# Side-chain swaps in a minibinder against a carboxymuconolactone decarboxylase-like protein

Target, a carboxymuconolactone decarboxylase-like domain-containing protein: MSNHTSPRVPYTRLAADAFKSLLATSKAVHDSSVDPTLMELVFLRVSQLNGCGYCMDMHATTLRKGGIEPRKLDTLPAWHESRFFDERERAALGWAEALTRLTDGAPSQAAFDALAPHFDEKGISDLSMGIAVINAWNRLGAGLLPPLP

Starting minibinder, 69 residues: IGKEESPSMTTAELEAFKADLERLMAEAAKMYREVEKSGLGDDFLMHMIKLFYNALAEERRDVIELLAQ

Folding the sequences together gives this model.
Amino acid sequence: MSNHTSPRVPYTRLAADAFKSLLATSKAVHDSSVDPTLMELVFLRVSQLNGCGYCMDMHATTLRKGGIEPRKLDTLPAWHESRFFDERERAALGWAEALTRLTDGAPSQAAFDALAPHFDEKGISDLSMGIAVINAWNRLGAGLLPPLP
Amino acid sequence: IGKEESPSMTTAELEAFKADLERLMAEAAKMYREVEKSGLGDDFLMHMIKLFYNALAEERRDVIELLAQ
């Protein structure tokens, strides 16, 4: 039996302007300079960290439809020990974890510096906006319990 | 309409609310088409746009029923 019910409040209607703005921001991230597959990996990893099952299901499904190597998907939670992620992907995932785990403190200079070989300032900005956006979706999903598809 | 703000809406207020819902629905539909056209289909984003549109459409149906009374 599914544990998902109607959202705790009808936030998409009651906060419609804010919700629409979040959709528009998500579209801008979708259209940004960061490769869509890399951004989906980041979205999935952040969703795993935040425990948003709805978001995990959706992003994992998108990656599978795109033909991701199954072992790459399976080892994403332990990407630092996996050989399926190249140095650019590892830099992005490290940054995503640092920006998501803010209760551990501000992101380290080392996590930021790892980006420079792989991303210019626009790339770092677009990646960071994508990370912020998925964290927002994860909070709405986990906090307000939208139905699973 | 109106959880804490439960006073009944006038016809003019209902019509203004309906127009606002229709504007938001049109914006959502446009965004959906733009994302779909990109060919890179973001299933999550498209799903969230559809959820938004459907919630607005449900509210619009309720307003139309009130205006018909």

The site on the target was mostly helical. Helix 1 of the binder lay along target Lys20, Leu23, Ala24 and Lys27, and the following loop passed target His30. Binder helix 2 ran from target Lys65, over Met58, Tyr54 and Trp137, to Phe19 and Arg13.

All structures and binding outcomes were computed, and none was measured experimentally. Each variant was built on the best design so far, called the reference, and compared with it. Swaps always name binder residues.

## Leu45Asn

This variant underperformed the starting design in silico and was set aside. Leu45, in binder helix 2, had rested against target Leu23, Ser26 and Lys27, whereas asparagine kept only Lys27. Binder Met31 also shifted from target Leu23 and Ala24 to Lys20. The two side chains are similar in size, so the polar amide was probably a poor match for this partly nonpolar surface.

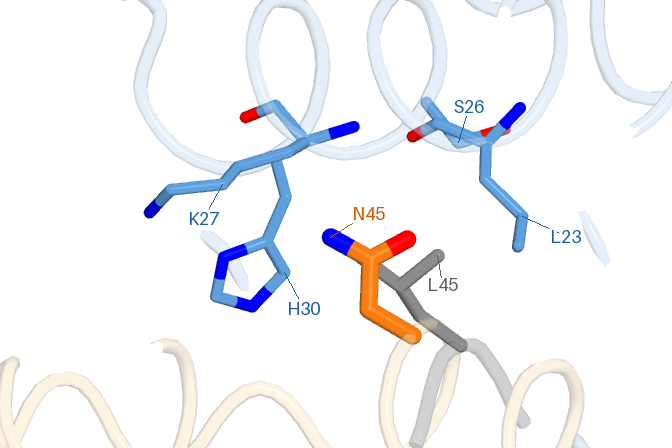
Leu45Asn beside target Leu23, Ser26, Lys27 and His30, with the old side chain in gray, the new one in orange and target residues in blue. Each close-up shows one of several predicted models, with close polar atoms joined by dashes; the discussion ignores those that don't recur across predictions.

## Leu40Val + Met48Trp

The pair was inferior by the score, and the starting design remained the reference. In the binder loop, Val40 kept target His30 and added Pro36. In helix 2, Trp48 retained methionine's contacts with target Phe19 and Trp137 and also reached Tyr54, Pro146 and Pro147. These added contacts did not explain the decline. The bulky indole may have fitted poorly, but its effect was not isolated.

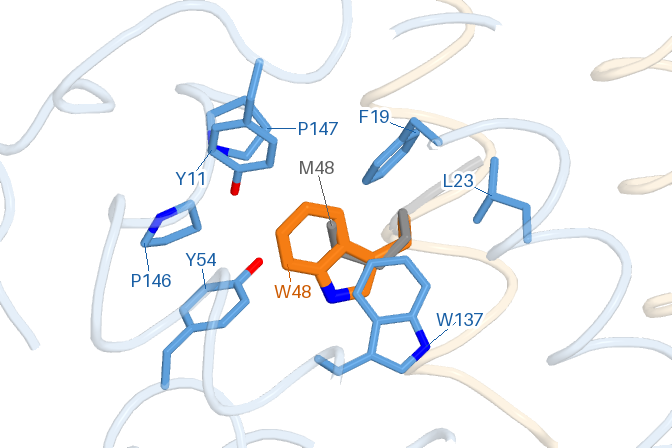
Met48Trp among target residues including Phe19, Tyr54, Trp137, Pro146 and Pro147.

## Asp43Val + Met48Asn

This variant outperformed the starting design in silico by a wide margin and became the reference. At the start of binder helix 2, Asp43 had formed a salt bridge with target Lys65. Valine instead nestled against target Met58, Thr61 and Thr62, with a backbone hydrogen bond to Thr62. Binder Asn48 stayed against target Phe19 and Trp137 and added a hydrogen bond to Tyr54, while binder Ser38 gained one to target His30.

Both nonpolar packing at position 43 and a polar partner for the target tyrosine could have helped. The comparison did not divide the credit between them.

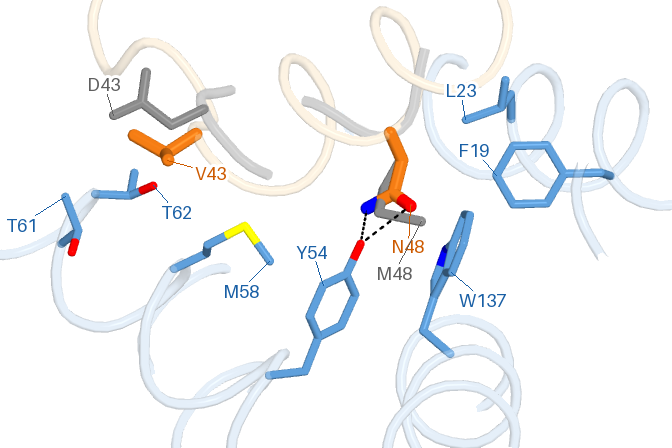
Asp43Val and Met48Asn with target Phe19, Tyr54, Met58, Thr61, Thr62 and Trp137.

## Ile1Leu

The swap left the score essentially unchanged and was not kept. Neither isoleucine nor leucine made a lasting target contact from the binder's N-terminal loop, consistent with a neutral exchange of similar side chains.

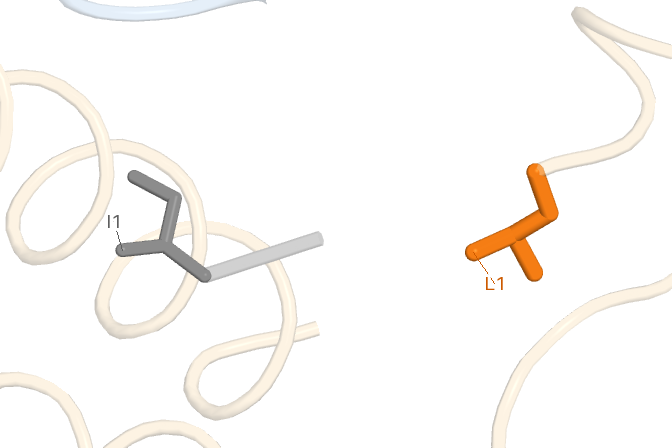
Ile1Leu, with the old binder laid onto the new pose and no target residue near enough to draw.

## Leu40Thr

This variant was expected to bind about as well as the reference, which stayed in place. Binder Leu40 had touched target Pro36, Glu40 and Thr62. Threonine kept Pro36 and hydrogen-bonded to target His30, and binder Gly41 gained a backbone hydrogen bond to target Thr62. The new polar contacts may have offset the lost packing.

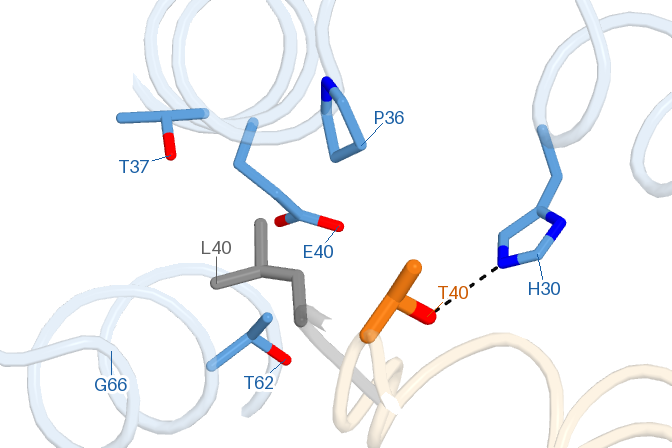
Leu40Thr near target His30, Pro36, Glu40 and Thr62.

## Ile1Asn + Asp42Asn

These swaps were expected to give a weaker binder and were dropped. Binder position 1 had no persistent target contact before or after. In the loop between the helices, Asn42 stayed against target His30 and removed a negative charge near target Glu40, which might have seemed favorable. However, binder Leu40 lost target Glu40 and Thr62, and binder Leu45 lost His30. Looser packing around the loop may have outweighed any relief of repulsion.

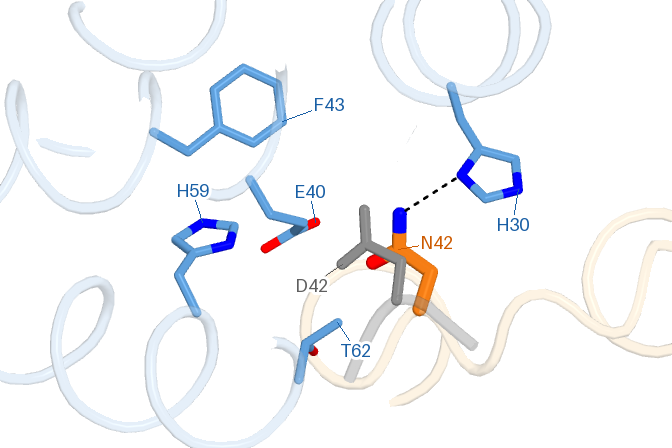
Asp42Asn with target His30, Glu40, Phe43, His59 and Thr62.

## Leu40Val + Leu45Val

The double swap was far inferior by the score and was not adopted. Binder Leu40 had reached target Pro36, Glu40 and Thr62, but Val40 only grazed His30. Binder Leu45 had lain against target Ser26 and His30, while Val45 merely brushed Leu23 and Ser26. The hydrogen bond from binder Ser38 to His30 also disappeared. Valine is shorter than leucine and branches nearer the backbone, so it probably lacked the reach needed at one or both positions.

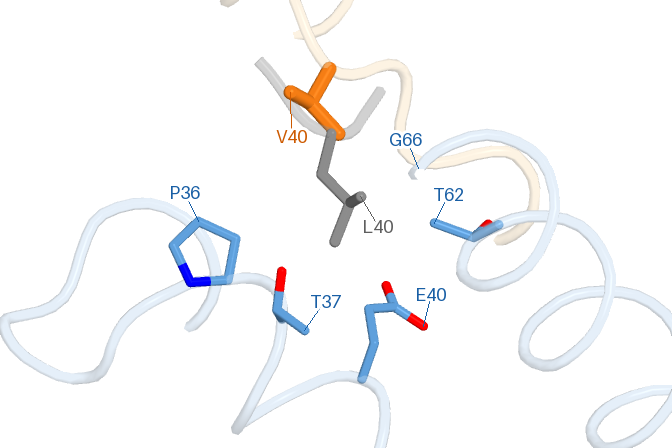
Leu40Val beside target Pro36, Thr37, Glu40, Thr62 and Gly66.

## Val43Gly

Glycine underperformed in silico, so valine was retained. Binder Val43 had fitted against target Met58, Thr61 and Thr62, whereas glycine made only glancing contact with Met58 and Thr62 and lost the backbone hydrogen bond. Binder Leu40 also slipped from target Glu40 and Thr62 toward His30. This single swap showed that valine contributed to the prediction, probably through packing and perhaps by steadying the start of the helix better than flexible glycine.

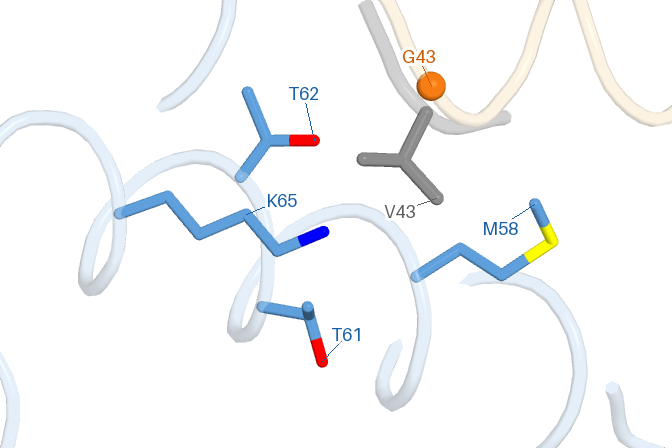
Val43Gly facing target Met58, Thr61, Thr62 and Lys65.

## Asp42Thr + Phe52Ile

A much weaker binder was expected from this pair, and the reference stood. Binder Thr42 kept aspartate's contact with target His30. In helix 2, Ile52 preserved phenylalanine's contacts with target Ala16, Phe19 and Lys20 but no longer reached Leu23. Binder Ser38 lost its hydrogen bond, and binder Leu40 left target Glu40 and Thr62. Either reduced cover of Leu23 or the rearranged loop could have been responsible.

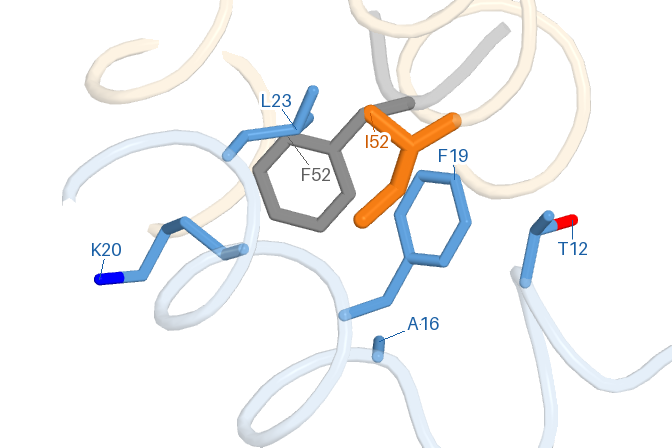
Phe52Ile with target Thr12, Ala16, Phe19, Lys20 and Leu23.

## Val35Asn + Ser38Asn

In silico, this variant greatly underperformed the reference and went no further. Val35, in binder helix 1, had touched target Lys27 and His30, but asparagine touched only Lys27. In the loop, Asn38 lost serine's hydrogen bond to His30 and found no stable replacement. The salt bridge between binder Glu34 and target Lys27 was also lost. Both swaps removed a contact with His30, suggesting that this part of the site mattered.

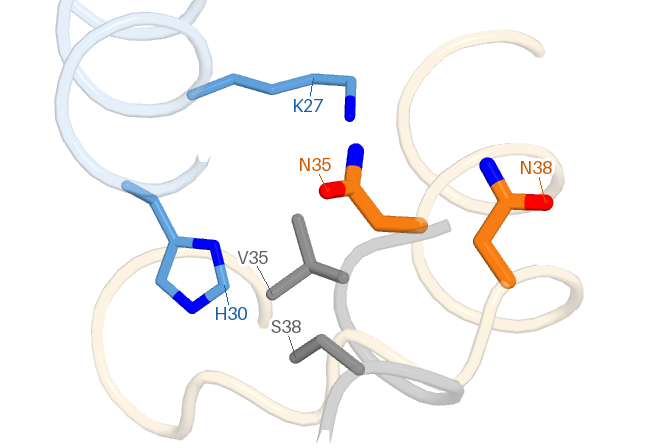
Val35Asn and Ser38Asn next to target Lys27 and His30.

## Met31Arg + Leu40Arg + Val43Ala

By the score, this combination was far inferior, and it was discarded. In the reference, binder Met31 had contacted target Leu23 and Lys27, while binder Leu40 and Val43 both met target Thr62 and nearby residues. The variant could not be placed reliably on the target, so its contacts could not be interpreted. Replacing two nonpolar side chains with long, charged ones while shortening a third plausibly removed too much packing.

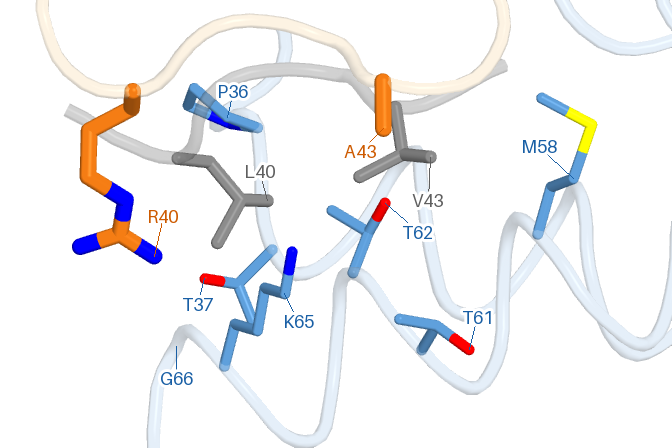
Leu40Arg and Val43Ala with target residues including Pro36, Met58, Thr61, Thr62 and Lys65.

## His47Asn + Asn48Gln

The pair performed on a par with the reference in silico and was not carried forward. Both helix 2 positions still hydrogen-bonded to target Tyr54. Binder Asn47 stayed against target Met58 but gave up histidine's packing with Tyr54 and Pro149, and binder Gln48 kept target Trp137 but not Phe19. The preserved hydrogen bonds may explain why these changes in size were tolerated.

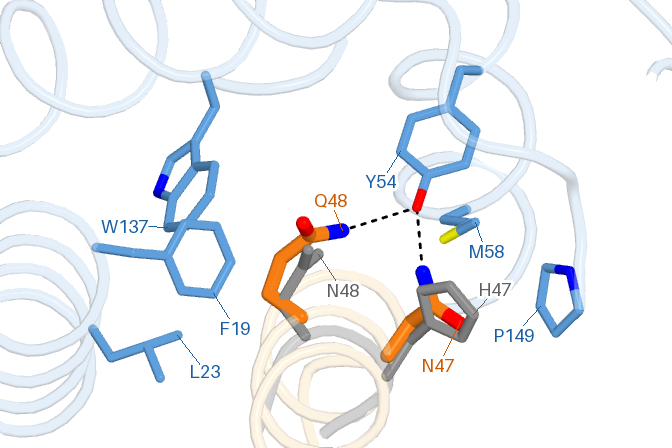
His47Asn and Asn48Gln around target Phe19, Tyr54, Met58, Trp137 and Pro149.

## Glu34Gln + Leu40Lys + Ile49Trp

This variant was expected to be a far weaker binder, and none of its swaps was kept. In binder helix 1, neutral Gln34 lost the salt bridge to target Lys27 and scarcely reached that residue. Binder Lys40 traded leucine's packing for a salt bridge with target Asp31. In helix 2, Trp49 kept target Leu23 and added Lys20. Binder Met31, Val35 and Ser38 each lost a contact, so the gains apparently failed to compensate for a looser fit along helix 1 and the loop.

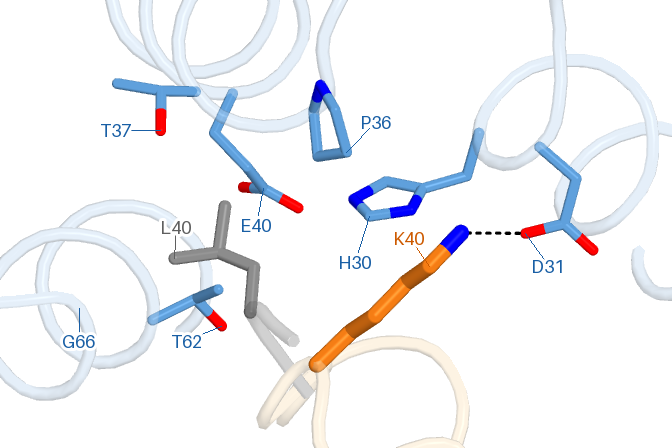
Leu40Lys near target His30, Asp31, Pro36, Glu40 and Thr62.

## Asp42Ser + Phe52Leu

The score did not distinguish this variant from the reference, which was retained. Binder Ser42 shed the negative charge and only skimmed target His30, Glu40 and Thr62. Binder Leu52 lost target Ala16 but held Phe19, Lys20 and Leu23, and neighboring binder Leu51 also reached Phe19. Leucine thus kept the Leu23 contact that isoleucine had lost. That may explain the contrast, although the two variants also differed at position 42.

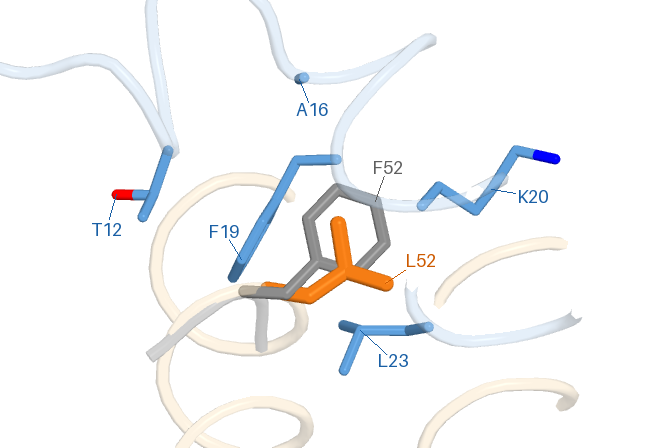
Phe52Leu against target Thr12, Ala16, Phe19, Lys20 and Leu23.

## Glu34Gln + Asp42Leu + Val43Gly

Together these swaps underperformed heavily in silico and were rejected. Binder Gln34 still touched target Lys27 but lacked the salt bridge, and binder Leu42 remained against target His30. Binder Gly43 lost valine's packing and retained only a faint contact with target Thr62. The decline exceeded that of Val43Gly alone, suggesting an added cost from one or both of the other swaps.

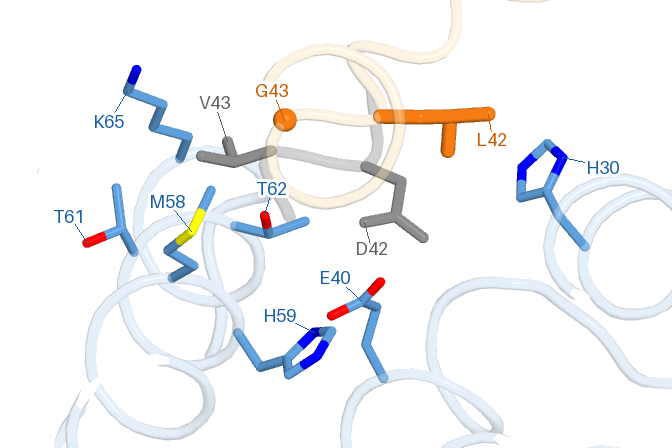
Asp42Leu and Val43Gly with target His30, Glu40, Met58, Thr61 and Thr62.

## Gly41Pro

Proline was superior by the score, and this variant became the reference. Binder position 41, in the loop before helix 2, made only marginal contact with target Thr62 as either residue. The gain appeared next door, where binder Leu40 formed a backbone hydrogen bond to target His30. Proline restricts backbone motion and may have held the loop in a shape suited to the site.

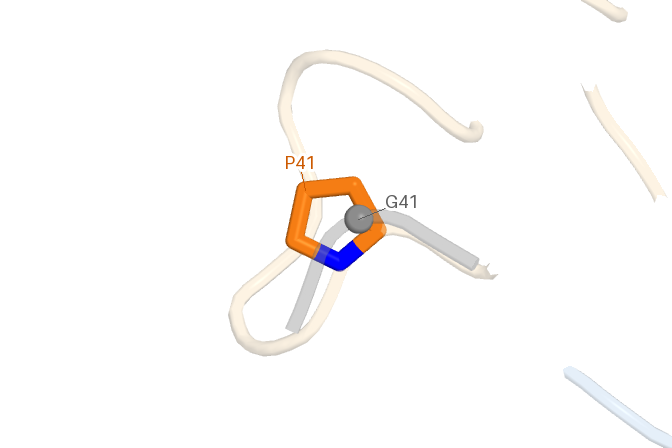
Gly41Pro, with no target residue close enough to be shown.

## Glu5Pro + Lys37Asn + Glu59Lys

This variant was expected to be a stronger binder than the reference, and all three swaps were kept. In binder helix 2, Glu59 had formed a salt bridge with target Arg13 in the starting design but had no lasting contact in the reference. Lys59 lay against Arg13 and hydrogen-bonded to its backbone, an interaction possible despite their like charges.

Binder Pro5 lightly touched Arg13, where Glu5 had made no stable contact, and position 37 in helix 1 remained without a target partner. Binder Gly2 gained a backbone hydrogen bond to target Asp17, while binder Glu4 formed a salt bridge with Arg13 and touched target Leu14. Proline may have helped position the N-terminal loop, but no swap was tested alone.

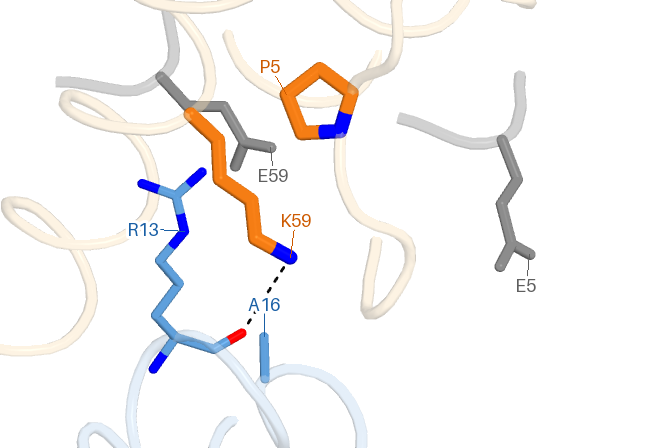
Glu5Pro and Glu59Lys beside target Arg13 and Ala16.

## The resulting design

The best design combined Glu5Pro + Lys37Asn + Gly41Pro + Asp43Val + Met48Asn + Glu59Lys. It far outperformed the starting design in silico, and its interface was predicted with confidence.

Final sequence: IGKEPSPSMTTAELEAFKADLERLMAEAAKMYREVENSGLPDVFLMHNIKLFYNALAEKRRDVIELLAQ

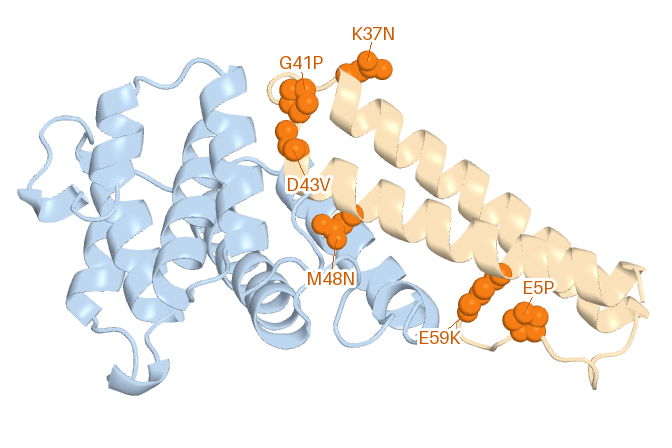
The whole final complex, with the target in pale blue, the binder in pale orange and side chains that differ from the start as orange spheres.

## What the predictions favored

Binder helix 2 carried much of the modelled interface. The predictions favored nonpolar side chains at positions 43 and 45: valine against target Met58, Thr61 and Thr62, and leucine beside target Ser26 and His30. Single swaps supported both. Position 52 appeared to suit phenylalanine or leucine, each of which reached target Leu23. Binder Phe44 lay among target Tyr54, Met58 and Trp137 but was never varied. At positions 47 and 48, the favored designs carried polar side chains that hydrogen-bonded to Tyr54.

Around target Lys27 and His30, those designs kept binder Glu34 for a salt bridge, Val35 for packing and Ser38 for a hydrogen bond. The binder loop accepted leucine or threonine at 40 and did better with proline than glycine at 41. At the other end of the site, binder Pro5 and Lys59 accompanied new contacts around target Arg13, although they were favored only as a group with Asn37.

The predictions argued against glycine at binder position 43 and asparagine at 45. They also disfavored combinations containing valine or a positive charge at 40, valine at 45, tryptophan at 48 or 49, isoleucine at 52 or glutamine at 34, though these effects were not isolated. No variant that removed the charge of binder Asp42 improved on its reference, despite the nearby target Glu40. Overall, close nonpolar packing, well-placed hydrogen bonds and a restrained loop appeared to serve predicted binding better than added bulk.